# Side-chain changes in a minibinder for L-rhamnose mutarotase

The target was a bacterial L-rhamnose mutarotase.

Target sequence: MKSMSPVGSVLKLRPNCYEEYKRRHDGLWPELADLMRENGINMVIYRFEDFIFCYGTAPSDEMWERVNRHSISQRWNEYMKDVLETDKEGKLIVHRLNQAFCFGDFP

Starting binder sequence: GLSPSERLLQEAAETLRRAAERGELEIVADYEPTDEEIVDEFAAYLIAGLFKRGKPVLTLPPRPKQ

In silico complex, binder last:
């Protein structure tokens, strides 16, 4: 029985920021990469025009929580705010996707 | 008004509709789809890797009968 906790989300790039967005992910901080690996995170990110579609999985909601609460993750989110749209309070704007279909190795 | 997340959804759906108007993808539905339905279906299309061949065709399923 596969126990997985999928999360799909959409964010919006600030104008002309995709190349910088990609460069930062290509150089993902080693500590953050280690945290994600240690917690069993898999993630794929797709771009369409100014929108970023992210799909990730973890073995459980607890693993997501550990990653999301970690200071390195919070620092990454702060770092990304100048390439991704934020609300009036300066928080990243995220729309949570509904999973319309799942088959095979994707939960 | 719309929350920031709801506004982002609206903008994403508008972007997809405009791309369909330009012929860069096709939206096929027996009804007028909501913003959420369009964006969710596109995300499923991307994640399933269907982009690898030709123009995307987003075929929305019939809604459940009420």
């Amino acid at each position: 029985m596969k126990s997985m906790s999928p999360v799909g989300s959409v964010l919006k790039l600030r104008p002309n920021c995709y190349e910088e967005y990609k460069r930062r992910h290509d150089g993902l901080w080693p500590e953050l990469a280690d945290l994600m690996r240690e917690n069993g995170i898999n993630m794929v990110i797709y771009r369409f025009e100014d929108f970023i579609f992210c799909y990730g999985t973890a073995p459980s909601d607890e693993m997501w929580e550990r990653v999301n609460r970690h200071s390195i993750s919070q620092r990454w989110n702060e770092y990304m705010k100048d390439v991704l749209e934020t609300d009036k309070e300066g928080k990243l704007i995220v729309h949570r996707l509904n999973q319309a279909f799942c088959f095979g190795d994707f939960p | 008004g719309l929350s920031p997340s709801e506004r982002l959804l609206q903008e994403a759906a508008e972007t997809l509709r405009r791309a369909a108007e330009r012929g860069e993808l096709e939206i096929v539905a027996d009804y007028e789809p909501t913003d959420e339905e369009i964006v969710d279906e596109f995300a499923a299309y991307l994640i399933a890797g269907l982009f690898k061949r030709g123009k995307p065709v987003l075929t929305l399923p019939p809604r459940p009968k009420q």

Every structure and binding outcome below is a computed prediction, with no measured affinity behind it.

## Helix 1 and the target's phenylalanines

With A to L at position 12 and A to S at position 19, recognition of the target was predicted to deteriorate. In the starting design, the first incumbent, these helix 1 alanines rested against target F51 and F48, respectively. Leucine reached further, adding target V10, F48 and F53, but serine only grazed F48, and binder L8 lost touch with target K12. Crowding by leucine or a polar hydroxyl beside an aromatic ring could each have contributed.

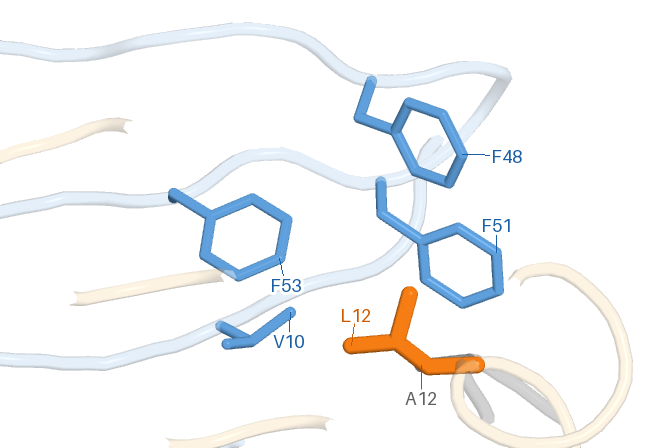
A to L at binder position 12 beside target V10, F48, F51 and F53, with the old side chain gray, the new one orange and target residues blue. These views use one predicted model apiece and draw its polar contacts as dashes; the discussion ignores those that don't recur across predictions.

In our computational screen, L to V at position 9 with A to L at position 19 was predicted to weaken binding greatly. The new residues kept their target partners, H95 and F48, and binder V39 gained target F53. However, binder S5 lost its hydrogen bond to the target's V94 backbone, and binder R22 lost its salt bridge to target E49. Losses at both ends of helix 1 suggested that it had shifted.

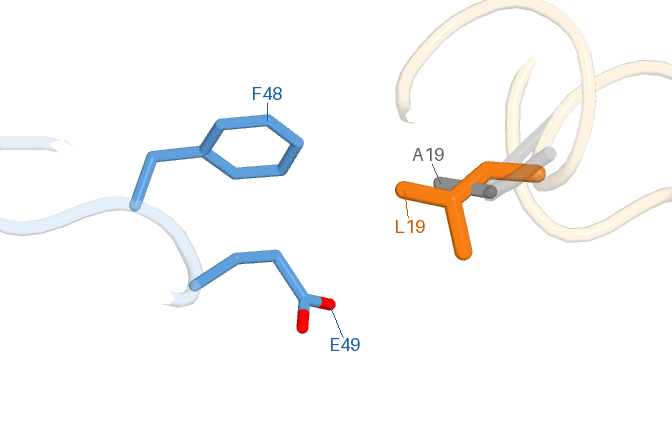
A to L at binder position 19, with target F48 and E49.

## Polar and nonpolar contacts along both helices

The variant carrying D to N at position 40 and A to W at position 44 was predicted to be a weaker binder than the incumbent. On helix 2, D40 had hydrogen-bonded to both the backbone and side chain of target N98, whereas asparagine merely brushed L97 and N98. Tryptophan found no stable partner where alanine had grazed target A100. A new contact between binder I47 and target F106 apparently did not compensate.

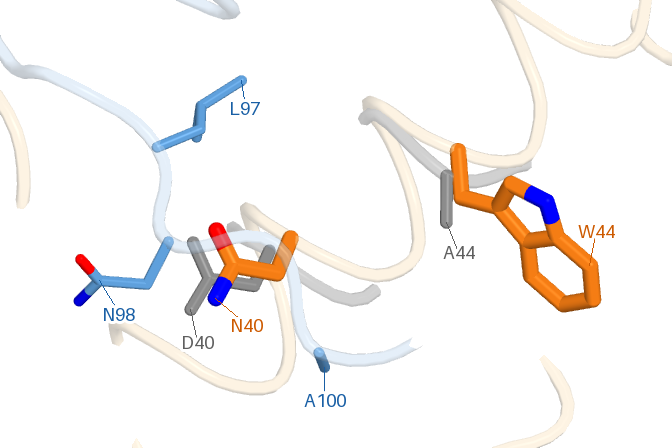
D to N at binder position 40 and A to W at position 44, with target L97, N98 and A100.

Given E to R at position 11 and T to V at position 15, recognition was expected to worsen. E11 had formed a salt bridge with target K12 while lying near the like-charged E85. Arginine reversed the arrangement, pairing with E85 but facing K12, and gave up contact with target F51. Valine kept threonine's target neighbors F48, E49 and F51, while binder A19 lost F48. The charge reversal probably just exchanged one repulsion for another.

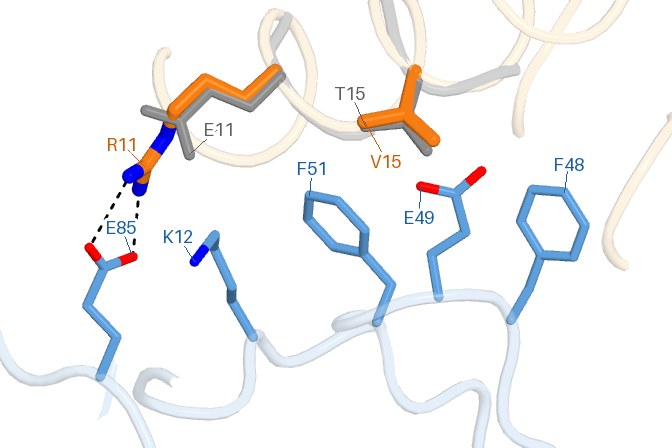
E to R at binder position 11 and T to V at position 15, with target K12, F48, E49, F51 and E85.

The screen predicted that A to L at position 19 with A to V at position 43 would weaken binding sharply. The alanines had sat against target F48 and against target F53 and L97, respectively. The variant could not be placed reliably on the target, so no new contacts could be read. Both variants with L19 had fared very poorly, hinting at limited room there, although each carried another mutation.

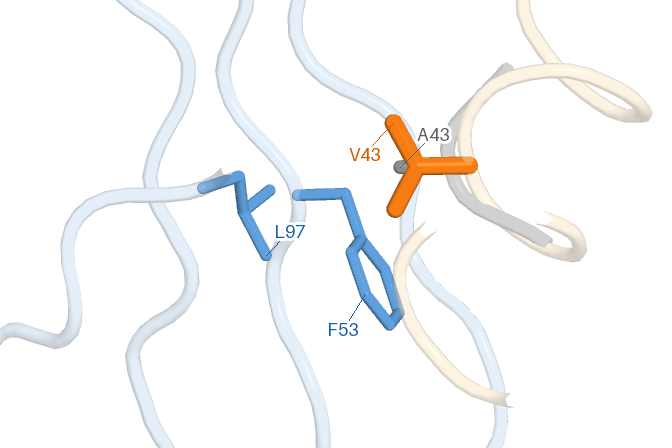
A to V at binder position 43, with target F53 and L97.

Combining E to A at position 11 with E to K at position 36 gave a weaker predicted binder. Alanine retained target F51 but shed both the K12 salt bridge and the E85 repulsion. On helix 2, E36 had hydrogen-bonded to target N98; lysine bonded instead to H95 and the R96 backbone. Binder V39 gained target F53, but binder D40 lost its bond to the N98 side chain. The new bonds may have been a poor exchange for those around N98.

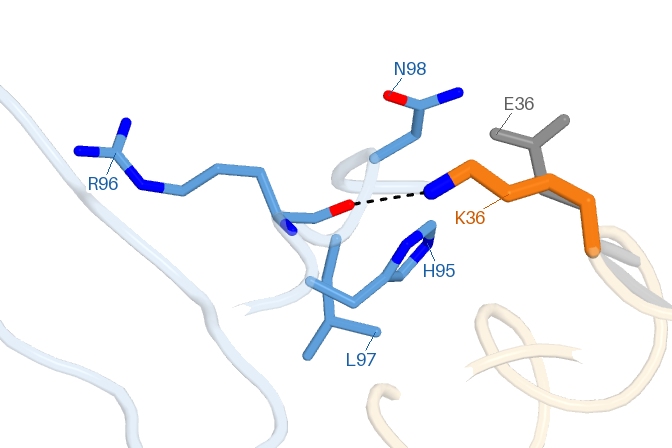
E to K at binder position 36, with target H95, R96, L97 and N98.

Once Y to F at position 31 and D to S at position 40 were introduced, predicted recognition declined. Loop position 31 made no lasting target contact in either form. Serine, shorter than aspartate and uncharged, lost the hydrogen bonds to target N98, and binder A43 lost target L97. Binder E36 and V39 did gain target H95 and F53, respectively. Position 40 was the likelier cause, though an effect of position 31 on the binder's fold remained possible.

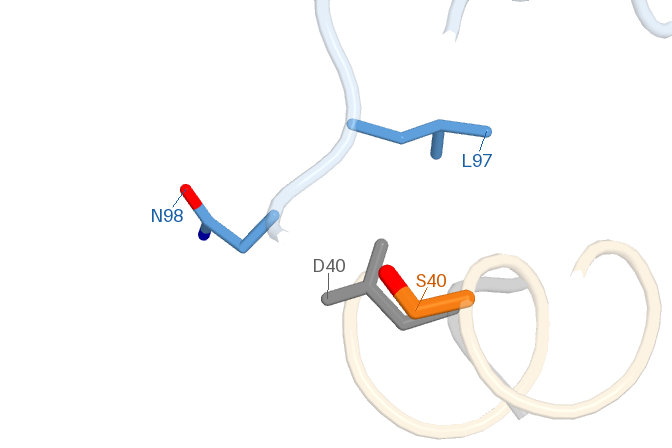
D to S at binder position 40, with target L97 and N98.

In the screen, S to L at position 5 with R to D at position 22 was predicted to weaken binding severely. No trustworthy arrangement of the complex emerged. Leucine lacks the hydroxyl with which S5 could bond to the target's V94 backbone, and aspartate would set a negative charge where R22 had paired with target E49. Helix 1 had plausibly lost a polar anchor at each end.

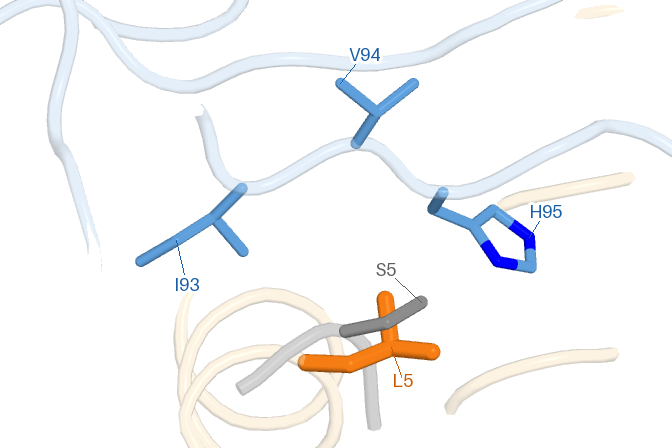
S to L at binder position 5, with target I93, V94 and H95.

## The strand and loop around target N98

With L to K at position 9 and D to E at position 40, the variant was modelled as a weaker binder. Lysine still lay against target H95, glutamate preserved aspartate's hydrogen bonds to target N98, and binder I47 gained target F106. Binder E36, however, lost its bond to N98. These modest changes did not clearly explain the result, but retaining the bonds at position 40 was evidently not sufficient.

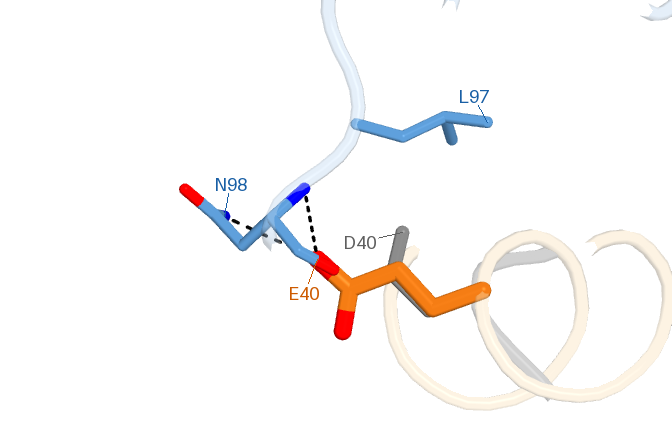
D to E at binder position 40, with target L97 and N98.

After D to K at position 40 and L to F at position 46, recognition was predicted to deteriorate drastically. The variant had no dependable binding mode. Lysine cannot accept hydrogen bonds as D40 could from target N98, and a rigid phenyl ring might not fit where binder L46 had nestled against target Y46 and F53. Either explanation was plausible.

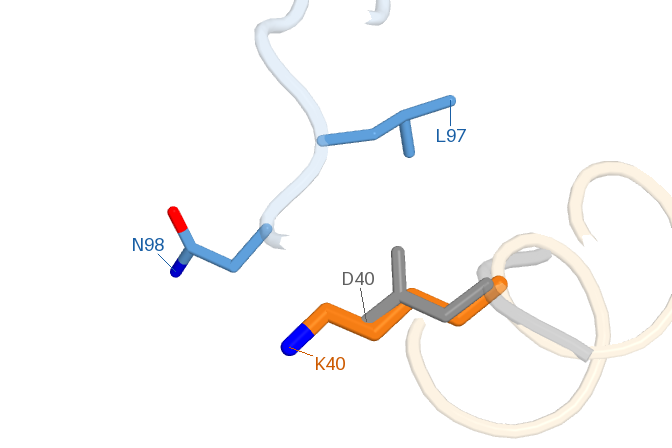
D to K at binder position 40, with target L97 and N98.

Our screen predicted that T to A at position 15 with A to H at position 43 would strengthen binding. Alanine kept target F51 while releasing F48 and E49. Histidine retained target F53 and L97, reached G8 and Y55, and hydrogen-bonded to the C54 backbone. Binder V39 also gained target F53 and L97, and the backbone of binder S5 bonded to target H95.

An imidazole ring offers both a flat surface and polar nitrogens, which seemed to suit this mix of aromatic side chains and accessible backbone. Although their contributions could not be separated, both mutations were carried into the new incumbent.

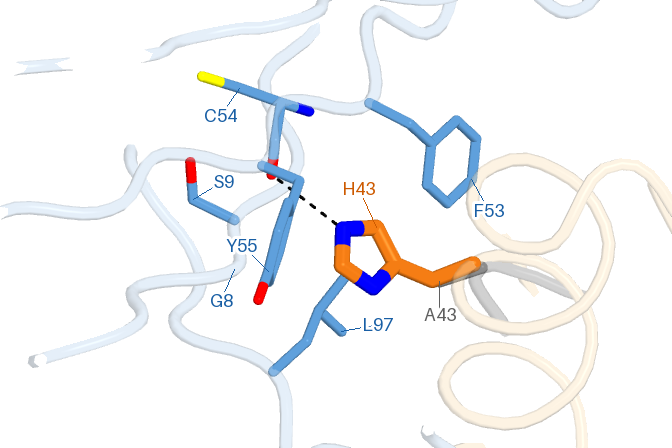
A to H at binder position 43, with target G8, S9, F53, C54, Y55 and L97.

Relative to that incumbent, S to T at position 5 with L to F at position 9 gave a far weaker predicted binder. S5 had hydrogen-bonded to target V94 and H95; threonine lost all those bonds and simply touched I93. Phenylalanine kept target H95 and added L97, which binder V39 lost. Threonine's extra methyl group or the larger ring may have disturbed the close approach that the hydrogen bonds required.

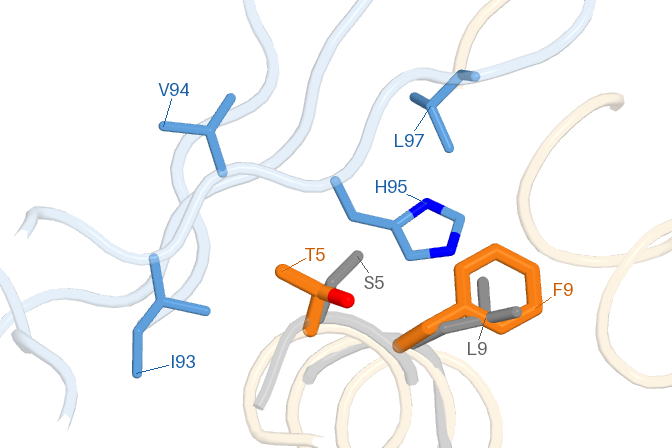
S to T at binder position 5 and L to F at position 9, with target I93, V94, H95 and L97.

With A to M at position 12 and H to N at position 43, recognition was expected to fall steeply. Methionine added target F48 and F53 to alanine's F51 contact. Asparagine kept target F53 and L97 but lost G8, Y55 and the C54 backbone bond. Binder V39 and A44 lost target L97 and F101, respectively, and the S5 backbone bond to target H95 disappeared. Polarity alone seemed a poor substitute for histidine's ring, though added bulk at position 12 could also have hurt.

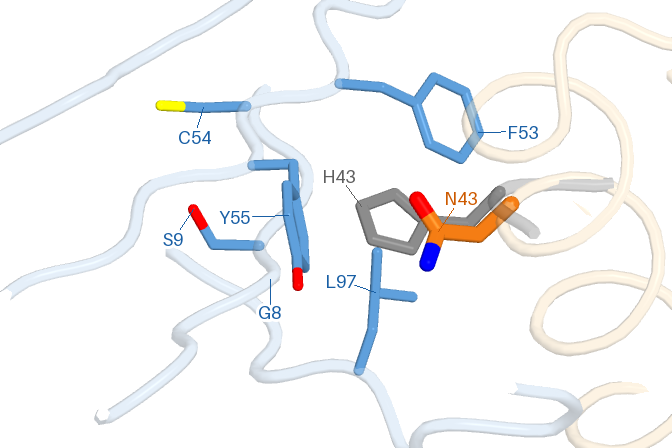
H to N at binder position 43, with target G8, S9, F53, C54, Y55 and L97.

In our screen, A to P at position 12 with D to Q at position 40 was predicted to weaken binding substantially. Proline still touched target F51, but binder L8 lost target V10 and binder A15 lost F51. Lacking an amide hydrogen, proline may have distorted helix 1. Glutamine kept the bond to the target's N98 backbone but lost the one to its side chain.

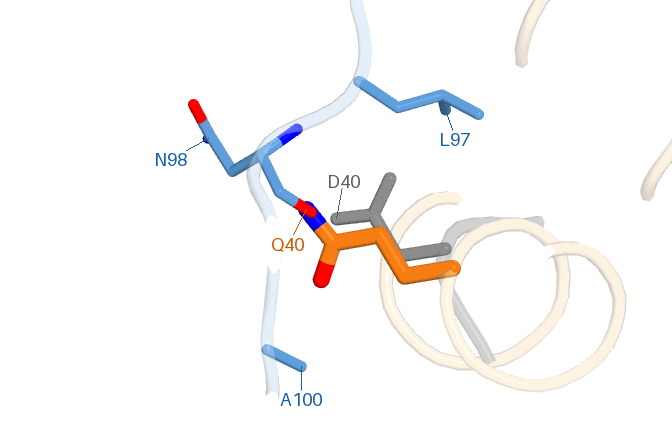
D to Q at binder position 40, with target L97, N98 and A100.

## Around target K12, F51 and A100

The variant with E to T at position 11 and E to M at position 41 was predicted to be a stronger binder. Threonine gave up the salt bridge but lay against target K12 and F51, without the repulsion from E85. On helix 2, methionine settled against target A100, which glutamate had only skimmed. Binder A44 lost A100, while L50, in the following loop, gained target F101.

Neutral side chains probably suited both the mixed charges near position 11 and the nonpolar patch near position 41. Neither mutation was tested alone, and both entered the new incumbent.

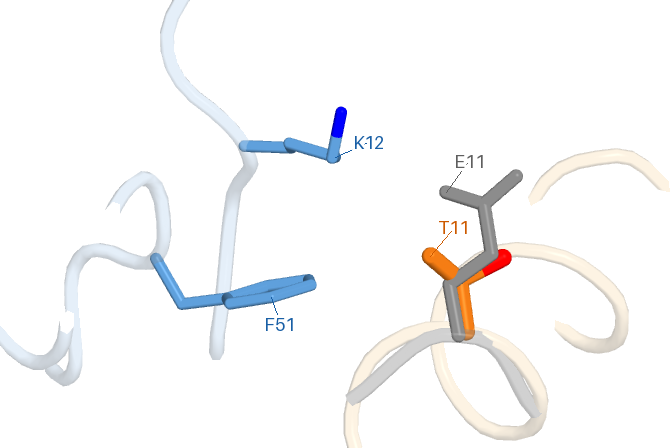
E to T at binder position 11, with target K12 and F51.

Upon A to Y at position 15 and L to F at position 50, predicted recognition deteriorated. Tyrosine kept target F51 and added E49, while phenylalanine touched target F101 just as leucine had. The contacts offered no clear explanation, although the larger rings may have fitted less comfortably.

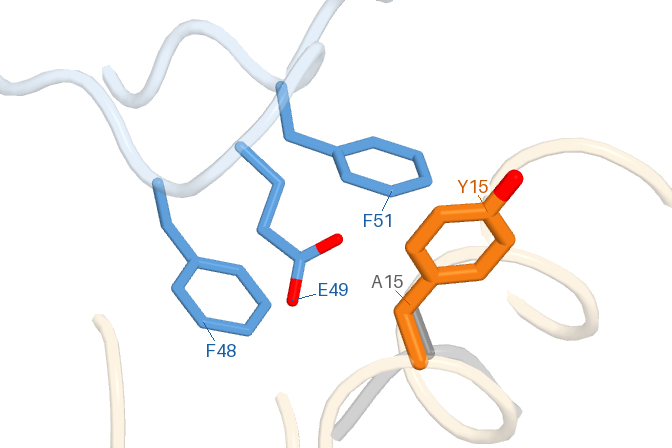
A to Y at binder position 15, with target F48, E49 and F51.

The screen predicted that L to Q at position 8 with R to D at position 22 would weaken binding greatly. The complex could not be modelled with confidence. Binder L8 had nestled among target V10, L11, K12, F51 and I93, largely nonpolar surroundings ill suited to an amide. Aspartate again removed the charge partner of target E49, and since it appeared in an earlier large loss, glutamine could not be blamed alone.

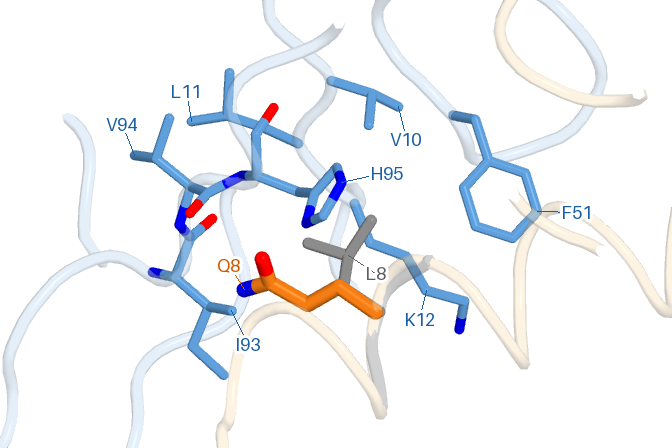
L to Q at binder position 8, with the variant overlaid on the earlier design's pose beside target V10, L11, K12, F51, I93, V94 and H95.

## The interface as a whole

The best design carried four mutations: E to T at position 11, T to A at position 15, E to M at position 41 and A to H at position 43. It was predicted to bind far better than the starting design, and its interface was modelled with confidence.

Final binder sequence: GLSPSERLLQTAAEALRRAAERGELEIVADYEPTDEEIVDMFHAYLIAGLFKRGKPVLTLPPRPKQ

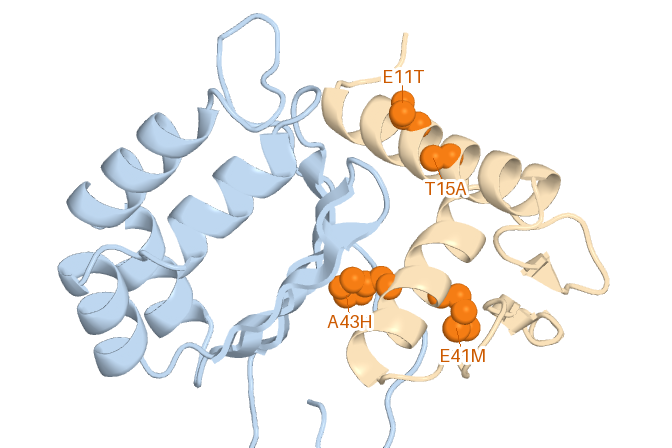
The final complex, with the target pale blue, the binder pale orange and side chains that differ from the start shown as orange spheres.

On binder helix 1, the predictions favored serine at position 5 for hydrogen bonding to target V94 and H95, with leucines at positions 8 and 9 covering the neighboring surface. They favored small alanines at positions 12, 15 and 19 against target F51 and F48, neutral threonine at 11, and arginine at 22 opposite target E49.

On helix 2, they favored E36 and D40 as hydrogen-bond partners for target N98, and histidine at 43 to meet target F53, Y55 and the C54 backbone. Nonpolar binder residues V39, M41, F42, L46 and I47, with L50 just beyond, covered the hydrophobic surface that included target Y46, F53, A100, F101 and F106.

The predictions disfavored variants with bulk at binder positions 12 or 19, proline within helix 1, a polar residue at 8, a negative charge at 22, or any tested replacement of S5 or D40. Because mutations always came in pairs, each single-position preference remained an inference, and extra contacts alone did not reliably improve predicted binding.